# Side-chain chemistry of a nanobody interface with an S1 domain

A site that mixes exposed hydrophobic side chains with charges of both signs asks a binder to cover the former without stranding the latter. Here the target is an RNA binding S1 domain protein from Actinomycetes, and the binder is a nanobody. All structures, and all gains, losses and ties, are computed estimates rather than measurements.

Target sequence: MPHQDGAHSAWDLFVAGHEVGDVLIAPVTKAVPVGVFVRLSKTIEGLVHQDSLSGAPDVGDLLRVRIDEIDRTRRRVRLSAS

Starting nanobody: QVQLQESGGGLVQAGGSLRLSCAAAGRSISSYTMGWFRQAPGKEREFVGTMDADGTVTYYADSVKGRFIISRDNAKNTVYLQMNSLKPEDTAVYYCAAGKDAIIRRKSWPYWGQGTQVTVSS

Numbering is sequential along each chain, not by an antibody scheme. The nanobody's CDR2 lies over target Val23, Ile25 and Pro27 and brings acids to target Arg64. Its CDR3 pairs backbones with the target strand carrying Leu62 and Arg64, and reaches target Asp58 and Asp61.

Each candidate is built on the reference, the best design so far, and compared with it. Substitutions are always in the binder.

## 1. T58F + I103F

Thr58 in CDR2 grazes target Ile25, while Ile103 in CDR3 rests against target Gly55, Pro57, Asp61 and Leu63. The calculation strongly disfavors the candidate and finds no reliable pose. A ring may crowd the space around position 103, though either substitution could be responsible.

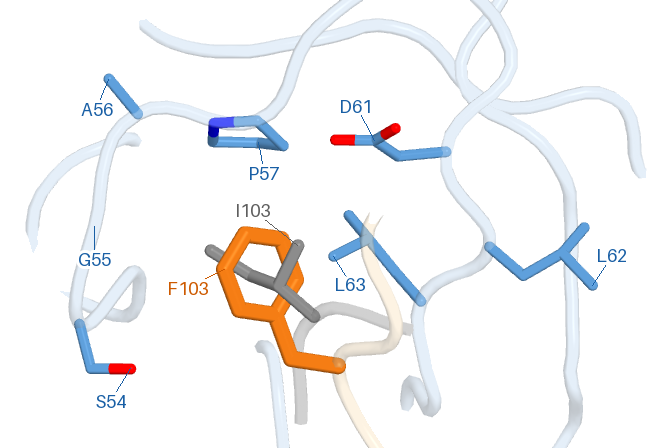
I103F, with the old side chain gray, the new one orange and target residues, including Pro57 and Leu63, blue. In every panel, a dashed line is a polar contact in that particular model; the description keeps to bonds found in a majority of the models.

## 2. V57Y + A102D + I103V

Val57 in CDR2 covers target Val23 and Ile25, Ala102 shares a backbone hydrogen bond with target Arg64, and Ile103 sits by target Pro57 and Leu63. By the model, binding becomes far less likely. With no dependable pose, the effects of added bulk, added charge and a shorter side chain cannot be separated.

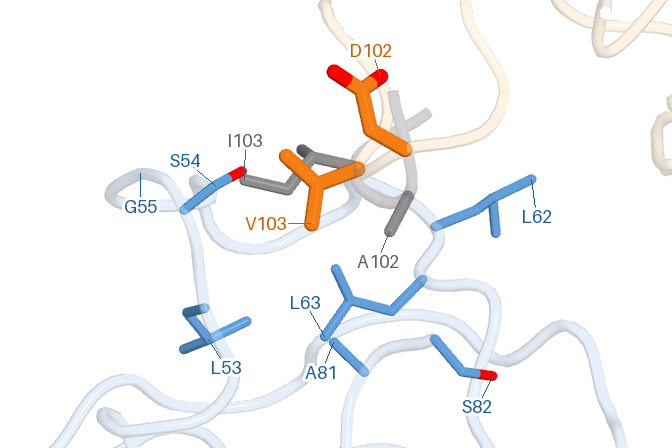
I103V and A102D, laid onto the earlier design's pose, with target Ser54, Leu63 and Ser82.

## 3. A102S

Ala102 holds target Arg64 through its backbone. The serine is favored by the calculation and becomes the reference. The backbone bond persists; binder Arg106 gains a backbone hydrogen bond to target Asp61, which binder Ile103 stops touching. A small hydroxyl may suit this polar edge, but no direct contact from it explains the gain.

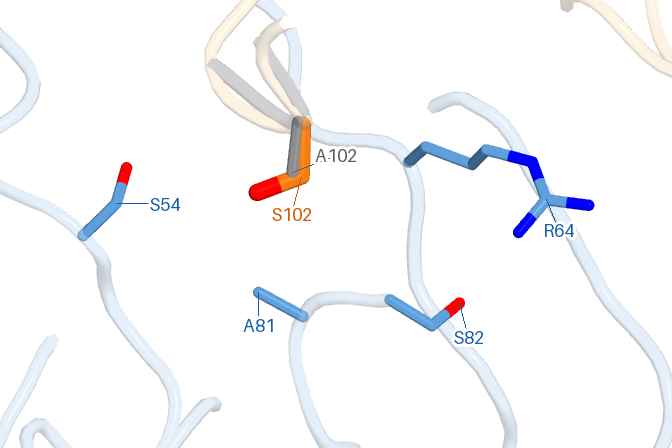
A102S with target Ser54, Arg64, Ala81 and Ser82.

## 4. D54N + I104L

Asp54 in CDR2 forms a salt bridge with target Arg64. Ile104 in CDR3 touches target Ile25 and Leu62 and bonds to the latter's backbone. This pair is less likely to bind, by the model. Asn54 only brushes the arginine, and Leu104 keeps Leu62 but loses Ile25. Both the missing charge and the shifted branch point may contribute.

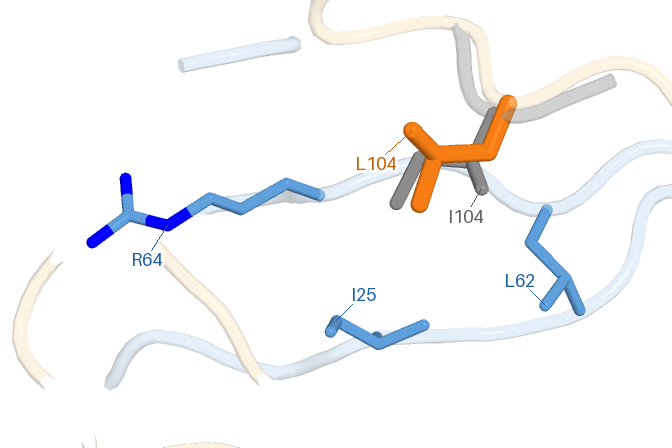
I104L with target Ile25, Leu62 and Arg64.

## 5. D54E + V57A

Asp54 pairs with target Arg64, and Val57 lies on target Val23 and Ile25. The calculation favors the combination, which is carried forward. Glu54 retains the salt bridge, and Ala57 adds target Leu24 to its contacts. Binder Ile103 regains target Asp61 as binder Arg106 loses its bond there. Alanine may let CDR2 settle closer, although the longer acid could also account for the gain.

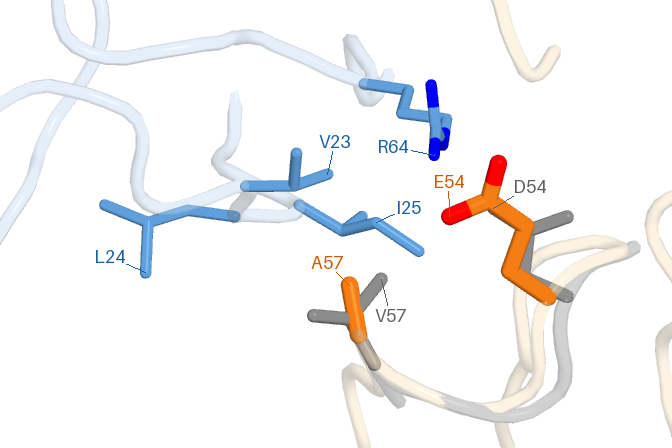
V57A and D54E with target Val23, Leu24, Ile25 and Arg64.

## 6. A57Y + Y59L + I103H

Ala57 sits on target Val23, Leu24 and Ile25; Tyr59 spans target Ile25, Pro27 and Leu62; Ile103 meets target Pro57 and Leu63. The candidate is heavily disfavored by the calculation, with no credible pose. Reshaping three packing residues at once plausibly spoils the fit.

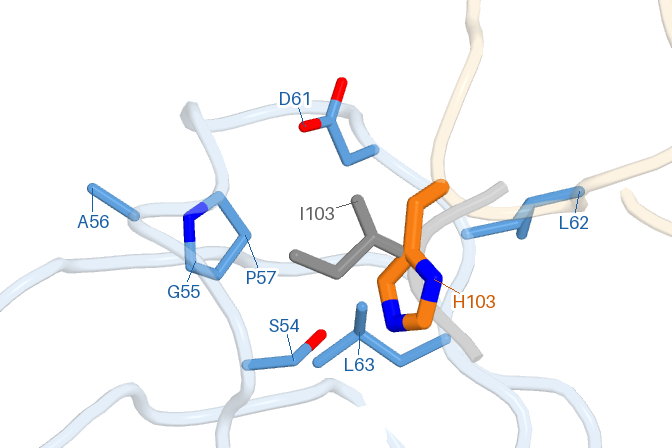
I103H with target Gly55, Pro57, Asp61 and Leu63.

## 7. A57F + T58I + S102N

Ala57 contacts target Val23 through Ile25, Thr58 skims that isoleucine, and Ser102 bonds to the backbone of target Arg64. The model makes binding much less likely. Phe57 now touches target Ile25 and Arg64, Ile58 has no stable partner, and Asn102 trades its backbone pairing for bonds to target Ser52 and Ser54. Binder Phe47, Thr50 and Tyr59 all lose hydrophobic contacts, suggesting a displaced interface.

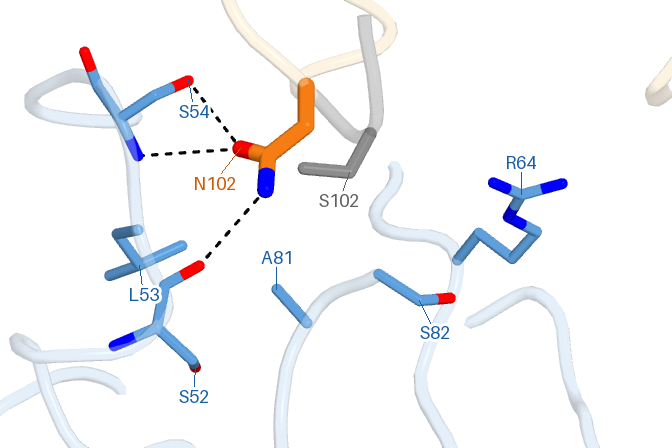
S102N with target Ser52, Ser54 and Arg64.

## 8. Y59I + D101S + R105H

Tyr59 covers target Ile25, Pro27 and Leu62. In CDR3, Asp101 hydrogen-bonds to target Ser54, while Arg105 forms salt bridges with target Asp58 and Asp61 and bonds to the backbone of target Ala56. Together the substitutions are strongly disfavored by the calculation. Ile59 misses Leu62, Ser101 loses its partner, and His105 reaches only Asp61. Histidine, shorter and mostly neutral, probably serves two acids poorly, but it is not tested alone.

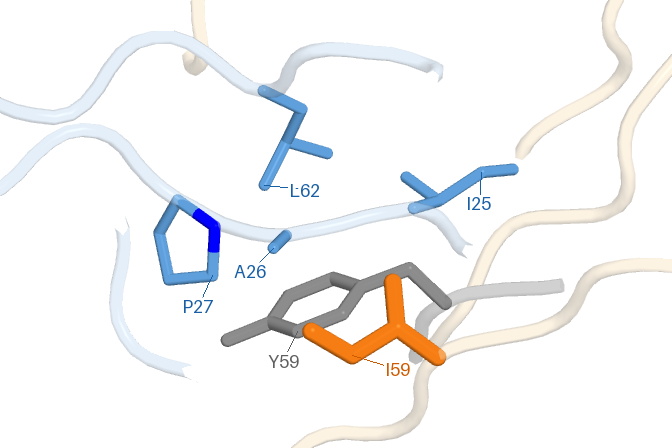
Y59I with target Ile25, Ala26, Pro27 and Leu62.

## 9. E54Y + T56L + I104T

Glu54 pairs with target Arg64, Thr56 in CDR2 has no steady partner, and Ile104 joins target Ile25 and Leu62. This candidate is far less likely to bind, by the model. Tyr54 leans on the arginine without offering a charge, and Thr104 keeps only its backbone bond. Leu56 reaches target Val23, apparently too little compensation.

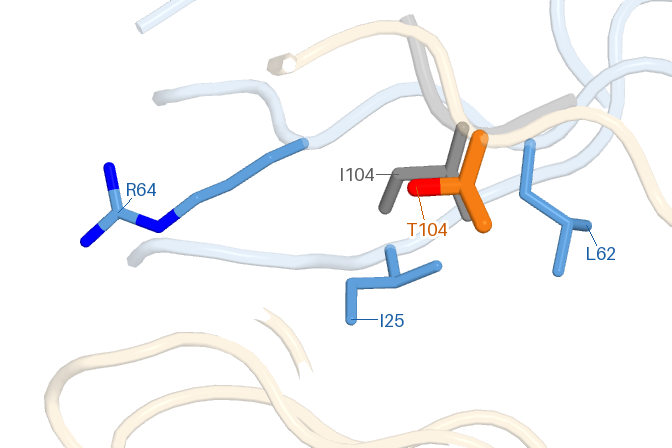
I104T with target Ile25, Leu62 and Arg64.

## 10. T56I + G99M + R105K

Neither Thr56 nor Gly99 in CDR3 contacts the target consistently; Arg105 engages target Ala56, Asp58 and Asp61. Binding becomes more likely, by the model, and all three substitutions enter the reference. Ile56 covers target Val23, and Lys105 keeps both salt bridges while packing against Asp61. Binder Arg106 gains target Leu62, whereas Met99 finds no partner. Wider hydrophobic coverage with charge preserved may explain the shared gain.

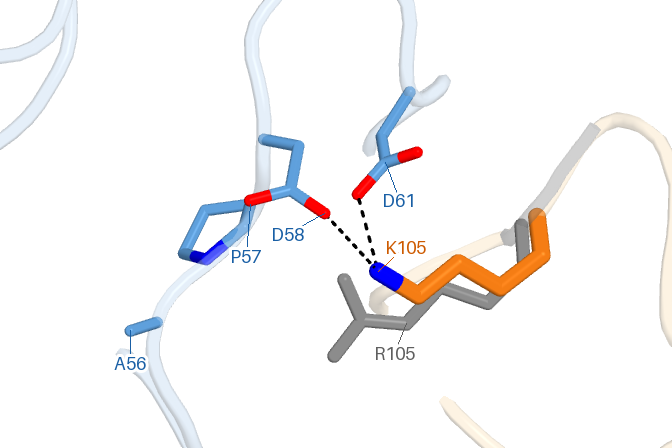
R105K with target Ala56, Pro57, Asp58 and Asp61.

## 11. S31T + T58S + W109F

Ser31 in CDR1 and Trp109 in CDR3 lack steady target contacts, and Thr58 just reaches target Ile25. The calculation is essentially indifferent, so the reference stays. The new residues are equally peripheral, which probably explains the tie, although binder Lys105 loses its packing against target Asp61.

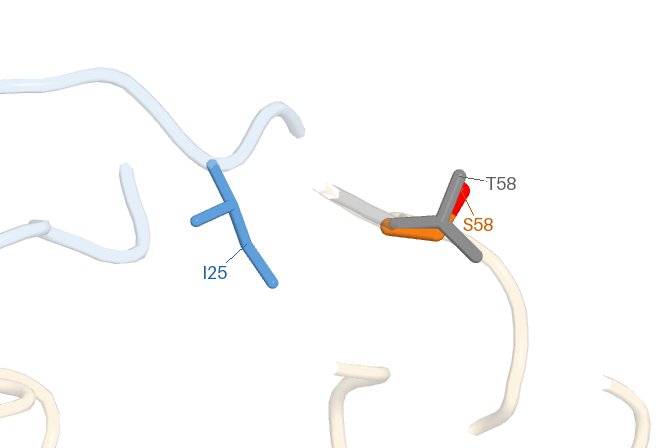
T58S with target Ile25.

## 12. S31T + R106L

Ser31 has no steady partner, while Arg106 bonds to the backbone of target Gly60 and rests on target Leu62. By the model, binding is about as likely as before, and neither substitution is kept. Leu106 preserves the Leu62 contact without the hydrogen bond, suggesting that the positive charge here is dispensable.

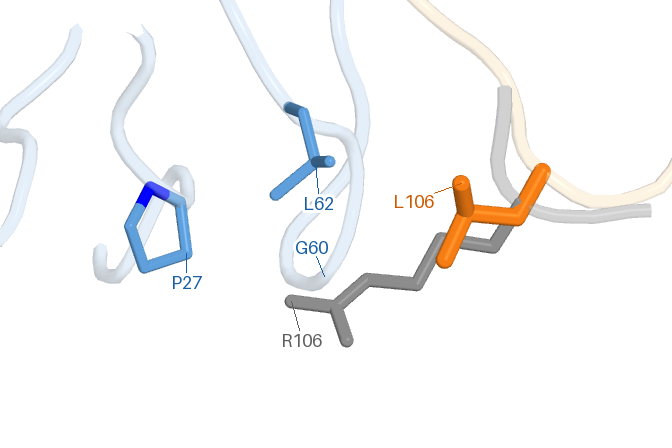
R106L with target Pro27, Gly60 and Leu62.

## 13. D52T

Asp52 in CDR2 lies against target Arg64 and forms a salt bridge with it. This single substitution is strongly disfavored by the calculation. Thr52 touches target Ile25 and Arg64 but cannot form an ion pair, and binder Asp101 loses its bond to target Ser54. The acid appears to be an anchor that binder Glu54 cannot replace.

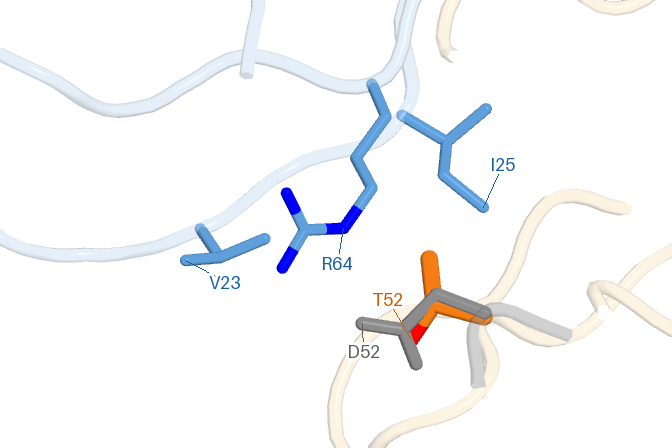
D52T with target Val23, Ile25 and Arg64.

## 14. D52Q + A57I + I104R

Asp52 pairs with target Arg64, Ala57 sits on target Val23 through Ile25, and Ile104 covers target Ile25 and Leu62. The model finds binding far less likely and settles on no trustworthy pose. Removing the acid may suffice, and a cation on the hydrophobic patch near Arg64 could compound the loss.

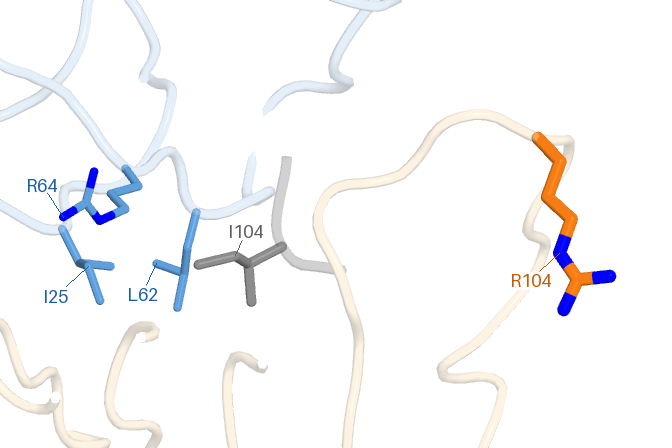
I104R, laid onto the earlier design's pose, with target Ile25, Leu62 and Arg64.

## 15. T58I + S102D + R106Y

Thr58 grazes target Ile25, Ser102 pairs with the backbone of target Arg64, and Arg106 contacts target Gly60 and Leu62. The calculation weighs heavily against this set, leaving its pose uncertain. Aspartate at 102 also features in candidate 2 and may fit poorly, but other substitutions accompany it both times.

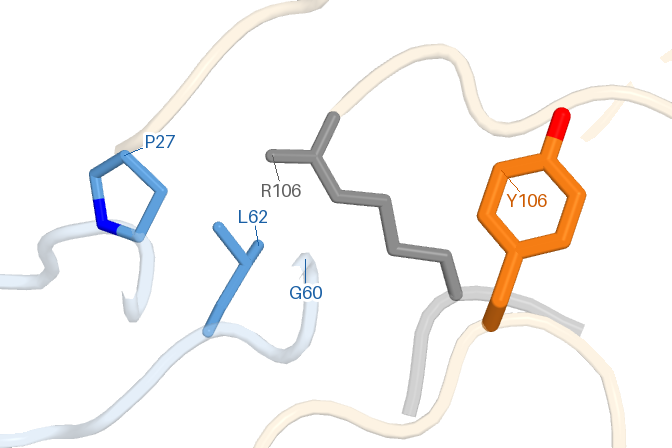
R106Y, laid onto the earlier design's pose, with target Pro27, Gly60 and Leu62.

## 16. I104Y

Ile104 packs against target Ile25 and Leu62 and shares a backbone bond with Leu62. With tyrosine, the nanobody is much less likely to bind, by the model. Tyr104 keeps these contacts, yet binder Asp101 loses target Ser54, and binder Arg106 loses target Gly60 and Leu62. The ring seems to be accommodated at the expense of the surrounding loop.

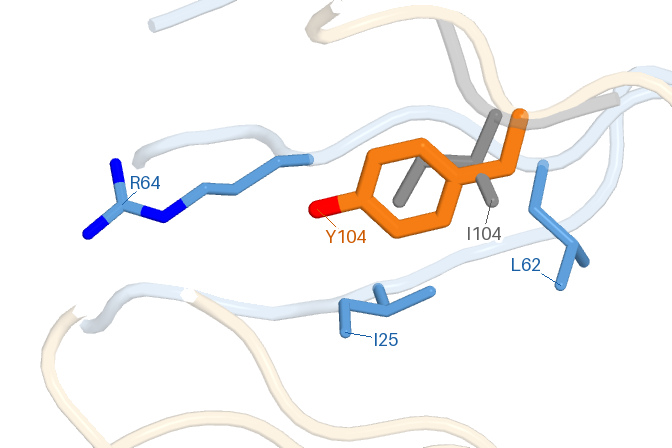
I104Y with target Ile25, Leu62 and Arg64.

## 17. Y59W + S102T + R106F

Tyr59 spans target Ile25, Pro27 and Leu62, Ser102 bonds to target Arg64, and Arg106 meets target Gly60 and Leu62. The calculation disfavors the candidate. Thr102 keeps the backbone bond and adds target Ser82, but Trp59 loses Pro27, Phe106 has no lasting contact, and binder Asp101 releases target Ser54. These losses probably outweigh the addition.

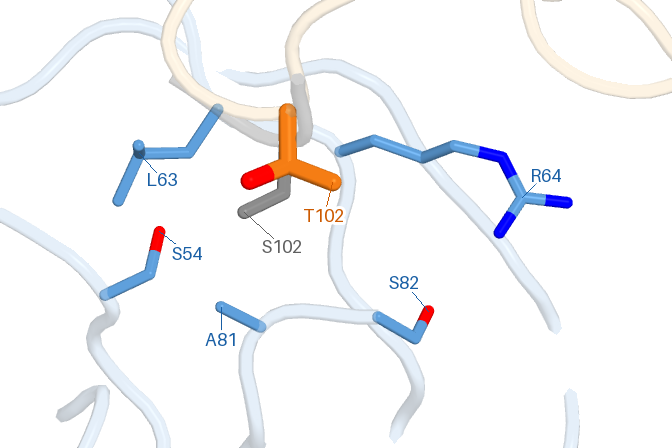
S102T with target Ser54, Arg64 and Ser82.

## 18. T58S

Thr58 makes only glancing contact with target Ile25. The substitution is neither favored nor disfavored by the calculation and is not retained. Ser58 touches just as lightly, so the threonine's methyl group appears to contribute little.

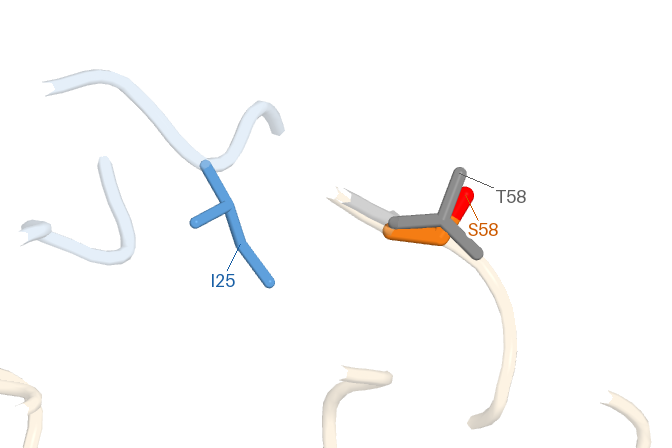
T58S with target Ile25.

## 19. T50I + D52E + I104Y

Thr50 in CDR2 touches target Ile25, Asp52 pairs with target Arg64, and Ile104 covers target Ile25 and Leu62. Modelled binding becomes far less likely. Ile50 shifts to Leu62, Glu52 keeps the salt bridge, and Tyr104 extends to Arg64. However, binder Glu54, Ile56 and Asp101 lose their target partners. Since I104Y is strongly disfavored alone, the other two substitutions cannot be judged.

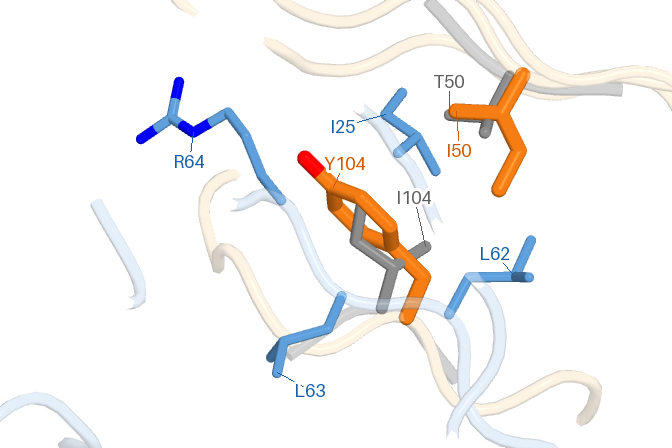
I104Y and T50I with target Ile25, Leu62, Leu63 and Arg64.

## The resulting design and the demands of the site

The best design is candidate 10, carrying D54E + T56I + V57A + G99M + A102S + R105K. The calculation strongly favors it over the start and predicts its interface with confidence.

Final nanobody: QVQLQESGGGLVQAGGSLRLSCAAAGRSISSYTMGWFRQAPGKEREFVGTMDAEGIATYYADSVKGRFIISRDNAKNTVYLQMNSLKPEDTAVYYCAAMKDSIIKRKSWPYWGQGTQVTVSS

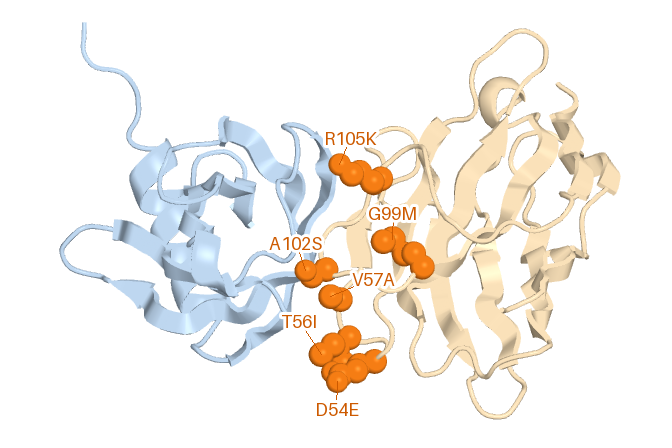
The final complex, with the target pale blue, the binder pale orange and side chains that differ from the start as orange spheres.

The predictions favor close coverage of target Val23, Ile25, Pro27 and Leu62 by binder Phe47, Thr50, Ile56, Ala57, Tyr59 and Ile104, with binder Ile103 against target Pro57 and Leu63. Small residues fare best at binder positions 57 and 102, and the backbones of 102 and 104 pair with target Arg64 and Leu62.

Around this core, the model prefers complementary charges: binder Asp52 and an acid at 54 for target Arg64, and lysine or arginine at 105 for target Asp58 and Asp61. Binder positions 31, 58, 106 and 109 appear to tolerate the modest changes tested.

The clearest things to avoid, each disfavored alone, are trading binder Asp52 for neutral threonine and putting tyrosine at 104. Bulk at 57, rings at 103 and loss of charge at 54 or 105 also accompany poorer predictions, though only in combination with other substitutions.